# Side chains at the interface of a minibinder and an SprT family metalloprotease

The target was a zinc-dependent metalloprotease of the SprT family, from the Terrabacteria group: MAELKARAEVFNRQLFGGKLPLANVTFLPSAGVRQLGSVRTDAAKSAFVMRIARLLDGPAGDRPVDGSRFNLRDEVLVHELVHVEQFISAPDESPHGPWFRERMRSIGARPRACPTVQLEVRGKWLYRCPAGHEVTRLRRYGRRRVSCRRCDPRAYNPRHRLQLVGEITSAGGAE

The starting design was a minibinder of 67 residues: QDDDGYSFEYLLAFLLENFTPEEKKEIAKSMREMLEAMEEEAEDEEEDEEQLDDLEEMLMQLEKSAQ

This is the structural model for those sequences.
């Protein structure tokens, strides 16, 4: 996290005139890949929590982004920093509207990101509770204690523990 | 309703479109190592489990493309 904050401070000076309140930004690593970056703030726009995907510290983050002066790592970081600026200077603008797009363009980044590839799924793990309810997962549960939320939605309940049944192989997606 | 634009789908498309099969294998290896480290650090929270699940799916798609 110190490296992320230090990099953000460099960009603040170079691209934002030093005006972003980075002392009020909490930088957190993100464990997943659901979103590469995000930032949220309070109602007063006085404190910010920014999350950046840890994957970007690896080789994927070093690849240049087509149409941008940045690699993916820096592209995601400046994207979130523009949102911090937007929360402060243009809070009524749509998150990815004309203001945001023009700002990204002005710093040499992409105004929009558009995926073009369809996703495919190879296989899944099947779990079942004592009542027969089934859950499929792409990744096996490790040491985590998990139970059927249909049987007891409130908290982990060992009477309804999910047990691994086996792997479901995707034979061309037909099941 | 509006995501930040750098979503799971964006990352996967970026990986599939911008790397050779050999590079994809190297990235998948790095991602596998990261997945293992994150498993050791994971808290007992559903959101953490969903993030690890999404990473595993991305790995599977990337490895398939690298073949």
């Amino acid at each position: 996290m110190a490296e992320l904050k230090a990099r953000a401070e460099v960009f603040n000076r170079q691209l934002f005139g030093g005006k972003l309140p980075l002392a009020n930004v909490t930088f957190l690593p993100s464990a997943g890949v659901r979103q590469l970056g995000s930032v949220r703030t309070d109602a007063a726009k006085s404190a910010f929590v920014m999350r950046i995907a840890r994957l970007l510290d690896g080789p994927a983050g070093d690849r240049p982004v087509d149409g941008s002066r940045f690699n993916l790592r820096d592209e995601v970081l400046v994207h979130e920093l523009v949102h911090v600026e937007q929360f402060i200077s243009a809070p009524d603008e749509s998150p990815h509207g004309p203001w945001f797009r023009e700002r990204m363009r002005s710093i040499g980044a992409r105004p929009r990101a558009c995926p073009t590839v369809q996703l495919e799924v190879r296989g899944k793990w099947l779990y079942r509770c004592p009542a027969g309810h089934e859950v499929t997962r792409l990744r096996r549960y490790g040491r985590r204690r998990v139970s059927c939320r249909r049987c007891d939605p409130r908290a982990y309940n060992p009477r309804h523990r999910l047990q691994l049944v086996g792997e479901i192989t995707s034979a061309g997606g037909a099941e | 309703q509006d995501d930040d634009g750098y979503s799971f789908e964006y990352l996967l498309a970026f990986l599939l479109e911008n790397f050779t099969p050999e590079e994809k294998k190297e990235i998948a290896k790095s991602m596998r190592e990261m997945l293992e480290a994150m498993e050791e650090e994971a808290e007992d929270e559903e959101e953490d489990e969903e993030q690890l699940d999404d990473l595993e799916e991305m790995l599977m798609q990337l490895e398939k493309s690298a073949q």

The site on the target included a helix bearing H79, E80 and H83, loops around R34, R63 and A113 to R122, and an arginine-rich stretch from R137 to R149. All structures and binding effects here are model predictions and should not be taken for experimental findings. Each mutant was made from the current lead, the best design up to that point, and compared with it.

## The binder's N-terminal loop and first helix

The Y6F, F19Y, E41T mutant was predicted to bind less strongly than the starting design. It removed one aromatic hydroxyl, added another and took an acid from helix 2. Neither sequence could be placed reliably on the target, so contacts offered no explanation.

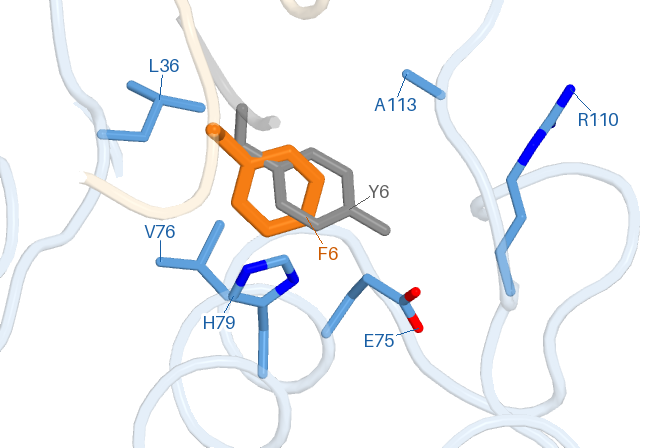
Y6F near target L36, E75, V76 and H79, with the old side chain in gray, the new one in orange and target residues in blue. The close-ups each come from a single predicted structure, whose polar contacts are dashed; only those that persist from model to model count as bonds in the text.

Y10V in the binder was expected to lower affinity for the target. Valine is smaller than tyrosine and less suited to a helix. Either property might have mattered, but the binding position remained uncertain.

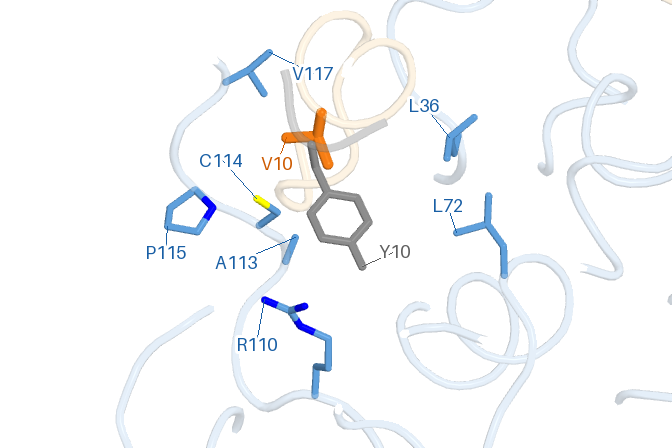
Y10V with target L36, L72, A113 and C114.

For N18D, E41Q, D44A and K64R together, predicted affinity diminished versus the current lead. These replacements redistributed charge along the binder, again without yielding a dependable model of the complex.

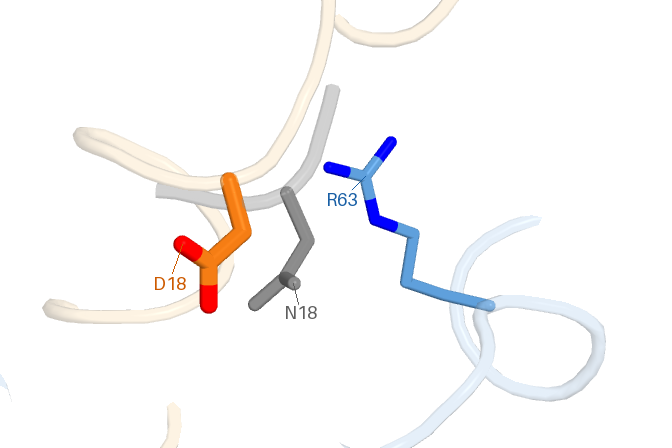
N18D beside target R63, with the old binder laid onto the new pose.

The S7E, E9I mutant was computed to bind less strongly. It added an acid just before helix 1 and exchanged one within the helix for a hydrophobic side chain. With no trustworthy contacts to compare, the cause was unclear, and the starting design remained the lead.

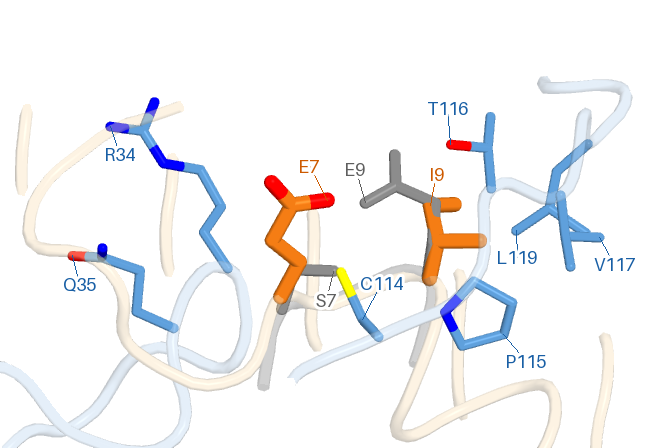
E9I and S7E with target R34, Q35, T116, V117 and L119.

## Helix 1 and the target's loops

F8M, F14H and L52M in the binder were together expected to raise affinity. The model now settled on a defined pose. Binder M8 lay against target V33 and R34 and formed backbone-to-backbone hydrogen bonds with both. Binder H14 rested against target R63 and L72, while binder M52 only grazed target R144.

Flexible methionine may have fitted its loop better than a rigid ring did, and histidine may have suited a partly polar spot between an arginine and a leucine. No single replacement could be credited, and all three were carried forward.

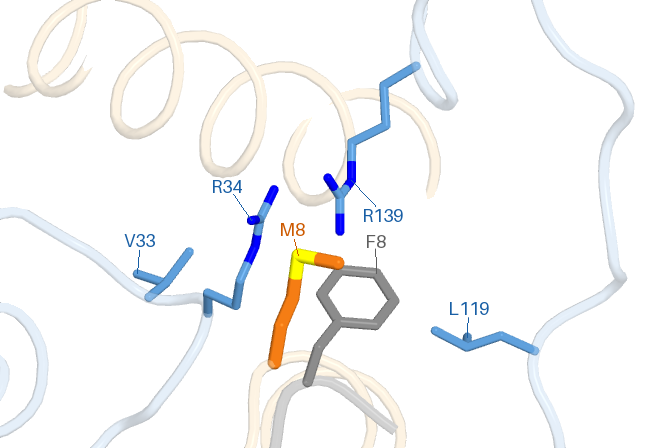
F8M with target V33, R34, L119 and R139.

With G5E, Y10E, E17K and Q51N, predicted affinity fell below that of the current lead, and the pose became uncertain. In the lead, binder Y10 had leaned on target L72 and binder Q51 on target G32, while the other two positions made only glancing contact. Putting a charge in place of a ring beside a leucine was one plausible cost among the four changes.

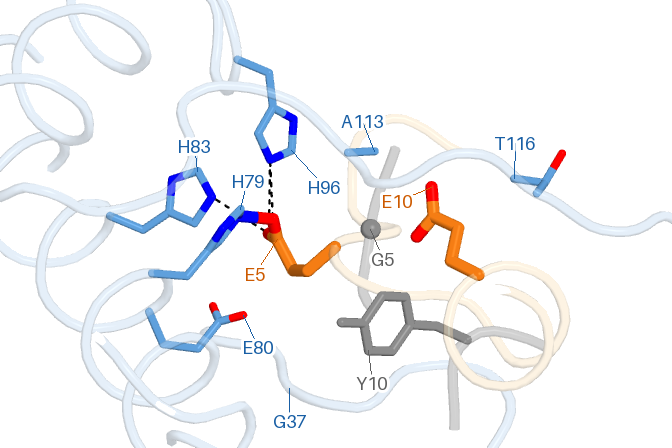
G5E and Y10E with target H79, E80, H83, H96 and A113.

The D2G, M8A, E9R, E49D mutant was predicted to bind far less strongly, and it could not be placed with confidence. All four original side chains had met the target: binder D2 at H96, M8 at V33 and R34, E9 at L119, and E49 through a salt bridge to R144. Three were shortened and one had its charge reversed, so several losses may have added up.

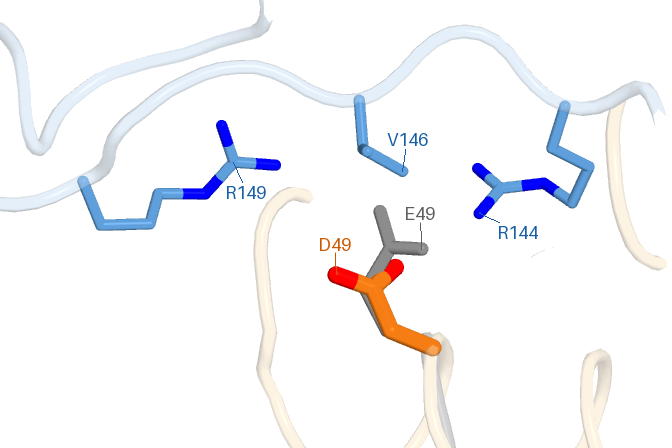
E49D near target R144, V146 and R149, with the mutant laid onto the earlier design's pose.

H14V in the binder was expected to lower affinity sharply. Because it came alone, it showed that this position mattered to the prediction. The histidine had lain against target R63 and L72, and with valine the defined pose disappeared. A short, branched side chain presumably could not span those neighbours as the flat, polar ring had.

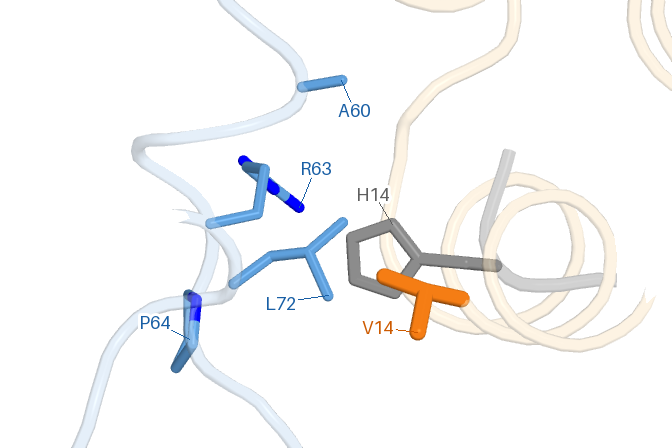
H14V with target A60, R63, P64 and L72.

The predicted status of E17M with E39K was diminished affinity, and the pose was again unresolved. Binder E17 had only brushed target T116, and binder E39 had no lasting partner, so the old contacts explained little. Making the binder less negative may have been unhelpful opposite so many arginines.

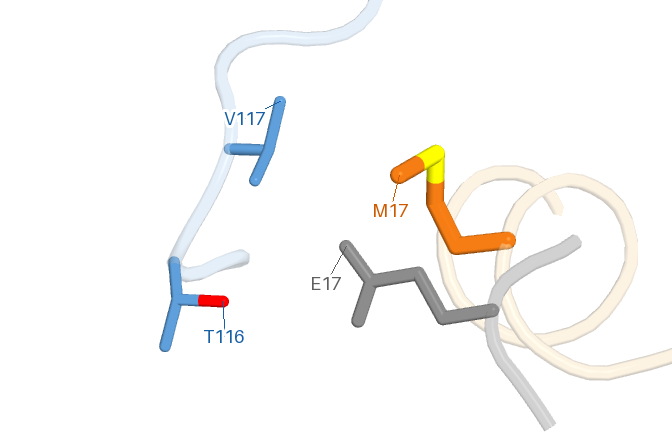
E17M with target T116 and V117.

The D2S, Y6V, S7E mutant was modelled as binding less strongly and had no reliable pose. In the lead, binder Y6 nestled among target L36, L72, E75, V76, H79 and A113. It also hydrogen-bonded to target E75 and paired backbones with target L36. Valine could hardly have filled that space, although changing binder D2, which met target H96, or the lightly engaged S7 may also have contributed.

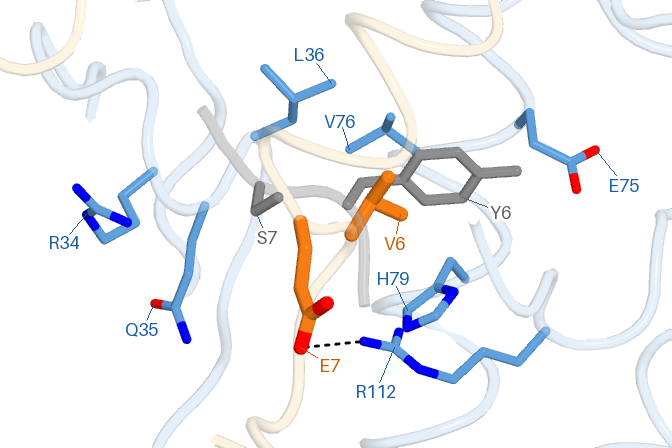
Y6V and S7E with target R34, L36, E75, V76 and H79.

Y6R, E17Y and F19M in the binder were expected to lower affinity, and the model could not settle their contacts. Arginine brought a flexible, charged chain to the largely hydrophobic pocket of binder Y6. Methionine removed the ring of binder F19, which had rested on target P59, A60 and R63. Either lost ring could have mattered, and the lead stayed unchanged.

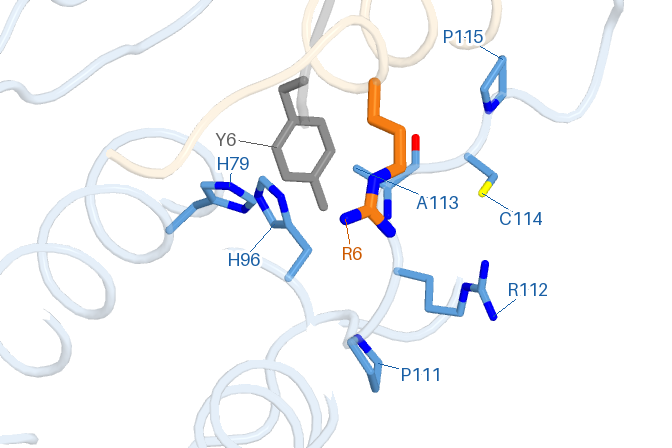
Y6R with target H79, H96, R112 and A113, with the mutant laid onto the earlier design's pose.

## Helix 2 and the N-terminal loop

With S30Y and D53E, predicted affinity improved over the current lead. Binder S30 had made no consistent contact, whereas the tyrosine reached target L55, G58 and P59 and hydrogen-bonded to the backbone of target R54. Binder E53 kept the close contact and salt bridge that the aspartate had made with target R137.

Elsewhere, binder E56 gained a salt bridge to target R139, while binder M8 lost its backbone bond to target V33 and binder N18 its side-chain contact with target R63. Covering new nonpolar surface with a ring was an attractive explanation, but the two replacements were not tested separately. Both entered the lead.

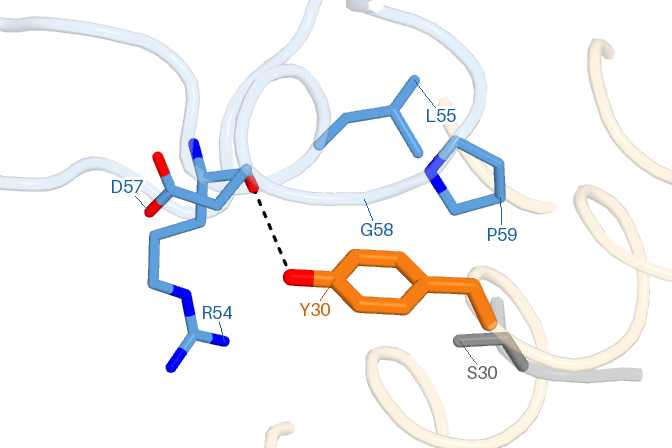
S30Y with target R54, L55, G58 and P59.

The D3E, Y6D mutant was computed to bind far less strongly. Binder position 3, previously without a regular partner, now met target H83. The aspartate at binder position 6, however, only skimmed target R34, Q35 and A113, and the tyrosine's hydrogen bonds and snug fit were gone. A small acid seemed a poor occupant for a nonpolar pocket bordered by target E75.

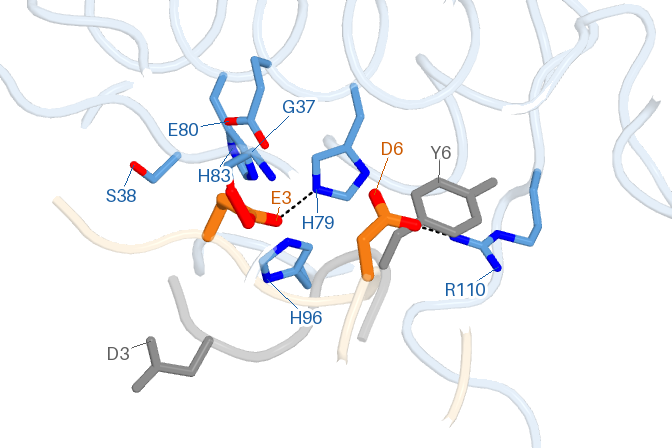
Y6D and D3E with target H79, E80, H83 and H96.

## Helix 3 and the binder's loops

E57L in the binder was expected to raise affinity. The glutamate had hovered at the edge of target E120, V121, R122 and L138, whereas the leucine settled against target L119 and L138. This suggested that a nonpolar side chain suited the spot between two leucines better than a charge.

Helix 1 also gained contacts: binder E9 with target P115, binder Y10 with target A113, and binder L12 with target V117. Binder Y30 lost its hydrogen bond to target R54, so that bond appeared dispensable. E57L was carried forward.

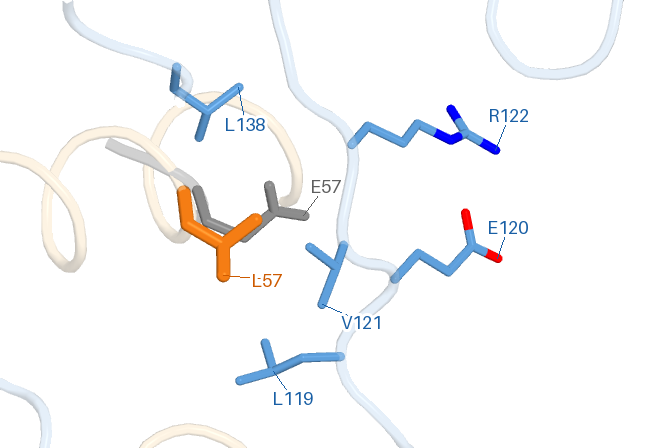
E57L with target L119, E120, V121, R122 and L138.

With T20S, E33D and Q61S, predicted affinity was about the same as the current lead's. Binder positions 20 and 33 had no persistent target contact before or after. Binder Q61 had hydrogen-bonded to the backbone of target E120, while the shorter serine merely brushed target L119.

Binder F19 gained contact with target P59, but binder M8, N18 and E49 each lost an interaction, with target R34, R63 and R144 respectively. These peripheral changes were apparently tolerated, but they were not kept.

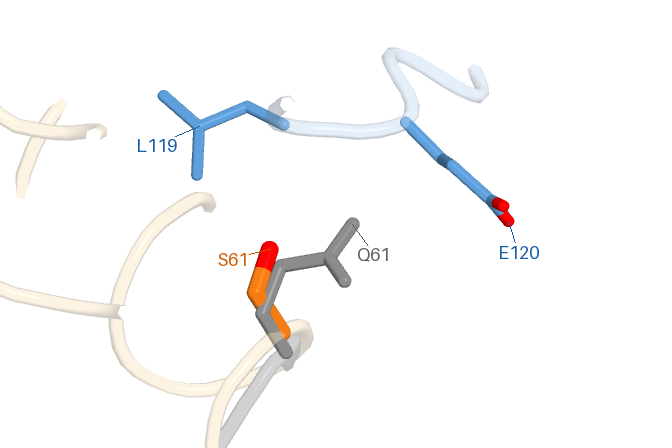
Q61S with target L119 and E120.

The G5E, F19Y, E39D, M60Q mutant was predicted to bind more strongly. Binder G5 had only approached target H79, H96 and A113, whereas the glutamate lay against all three and hydrogen-bonded to the A113 backbone. Binder Y19 kept the phenylalanine's contacts with target A60 and R63 and added hydrogen bonds to the backbone of target P59, A60, D62 and R63. A hydroxyl is well suited to such exposed loop backbone.

Binder E39 had by this stage formed a salt bridge with target R139, which D39 retained with less close contact. Binder position 60 remained marginal beside target R122 and L138. Binder E9 shifted from target P115 to T116 and V117, pairing backbones with V117, while binder M8 lost its backbone bond to target R34.

All four replacements were kept, though none was isolated. G5E and F19Y had each appeared earlier in a losing mutant, a reminder that a combination's result need not describe each member.

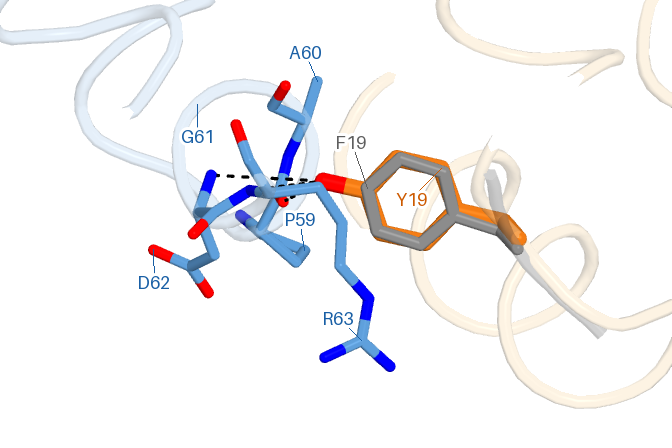
F19Y with target P59, A60, G61, D62 and R63.

## What the target wants from a binder

That mutant was the best design overall. It had a confidently modelled interface and was predicted to bind far better than the start.

Its sequence was: QDDDEYSMEYLLAHLLENYTPEEKKEIAKYMREMLEAMDEEAEDEEEDEEQMEDLELMLQQLEKSAQ

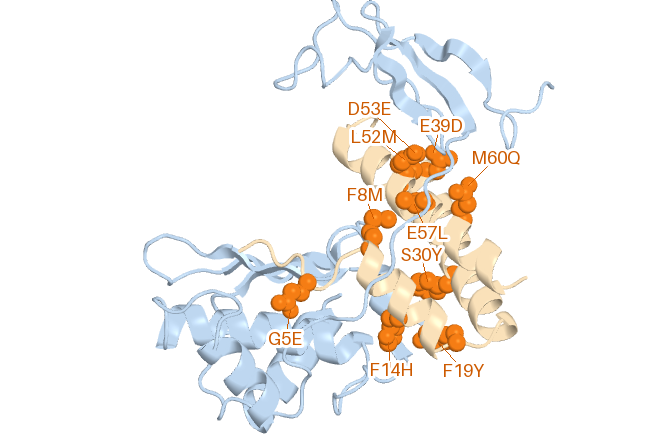
The final complex, with the target in pale blue, the binder in pale orange and side chains that differ from the start as orange spheres.

Near the binder's N-terminus, the predictions favored tyrosine at position 6, filling the pocket formed by target L36, E75, V76, H79 and A113. Every mutant that replaced it fared worse, though each carried other changes. Binder D3 and E5 met the target's histidines, and binder M8, E9 and Y10 lay along the neighbouring loops.

Around the target's L55 to L72 stretch, the predictions favored rings: histidine over valine at binder position 14, and designs with tyrosine at 19 and 30. On helix 3 they favored leucine at 57, against target L119, V121 and L138. H14 and L57 had the clearest support, each from a single replacement. Binder acids D39, D44, E46, E49, E50, E53 and E56 formed salt bridges with the target's arginines from R137 to R149.

The predictions argued against small or charged replacements for binder Y6 and Y10, against valine at 14, and against an acid at 57. More tentatively, they discouraged swapping binder acids for basic residues opposite this arginine-rich surface.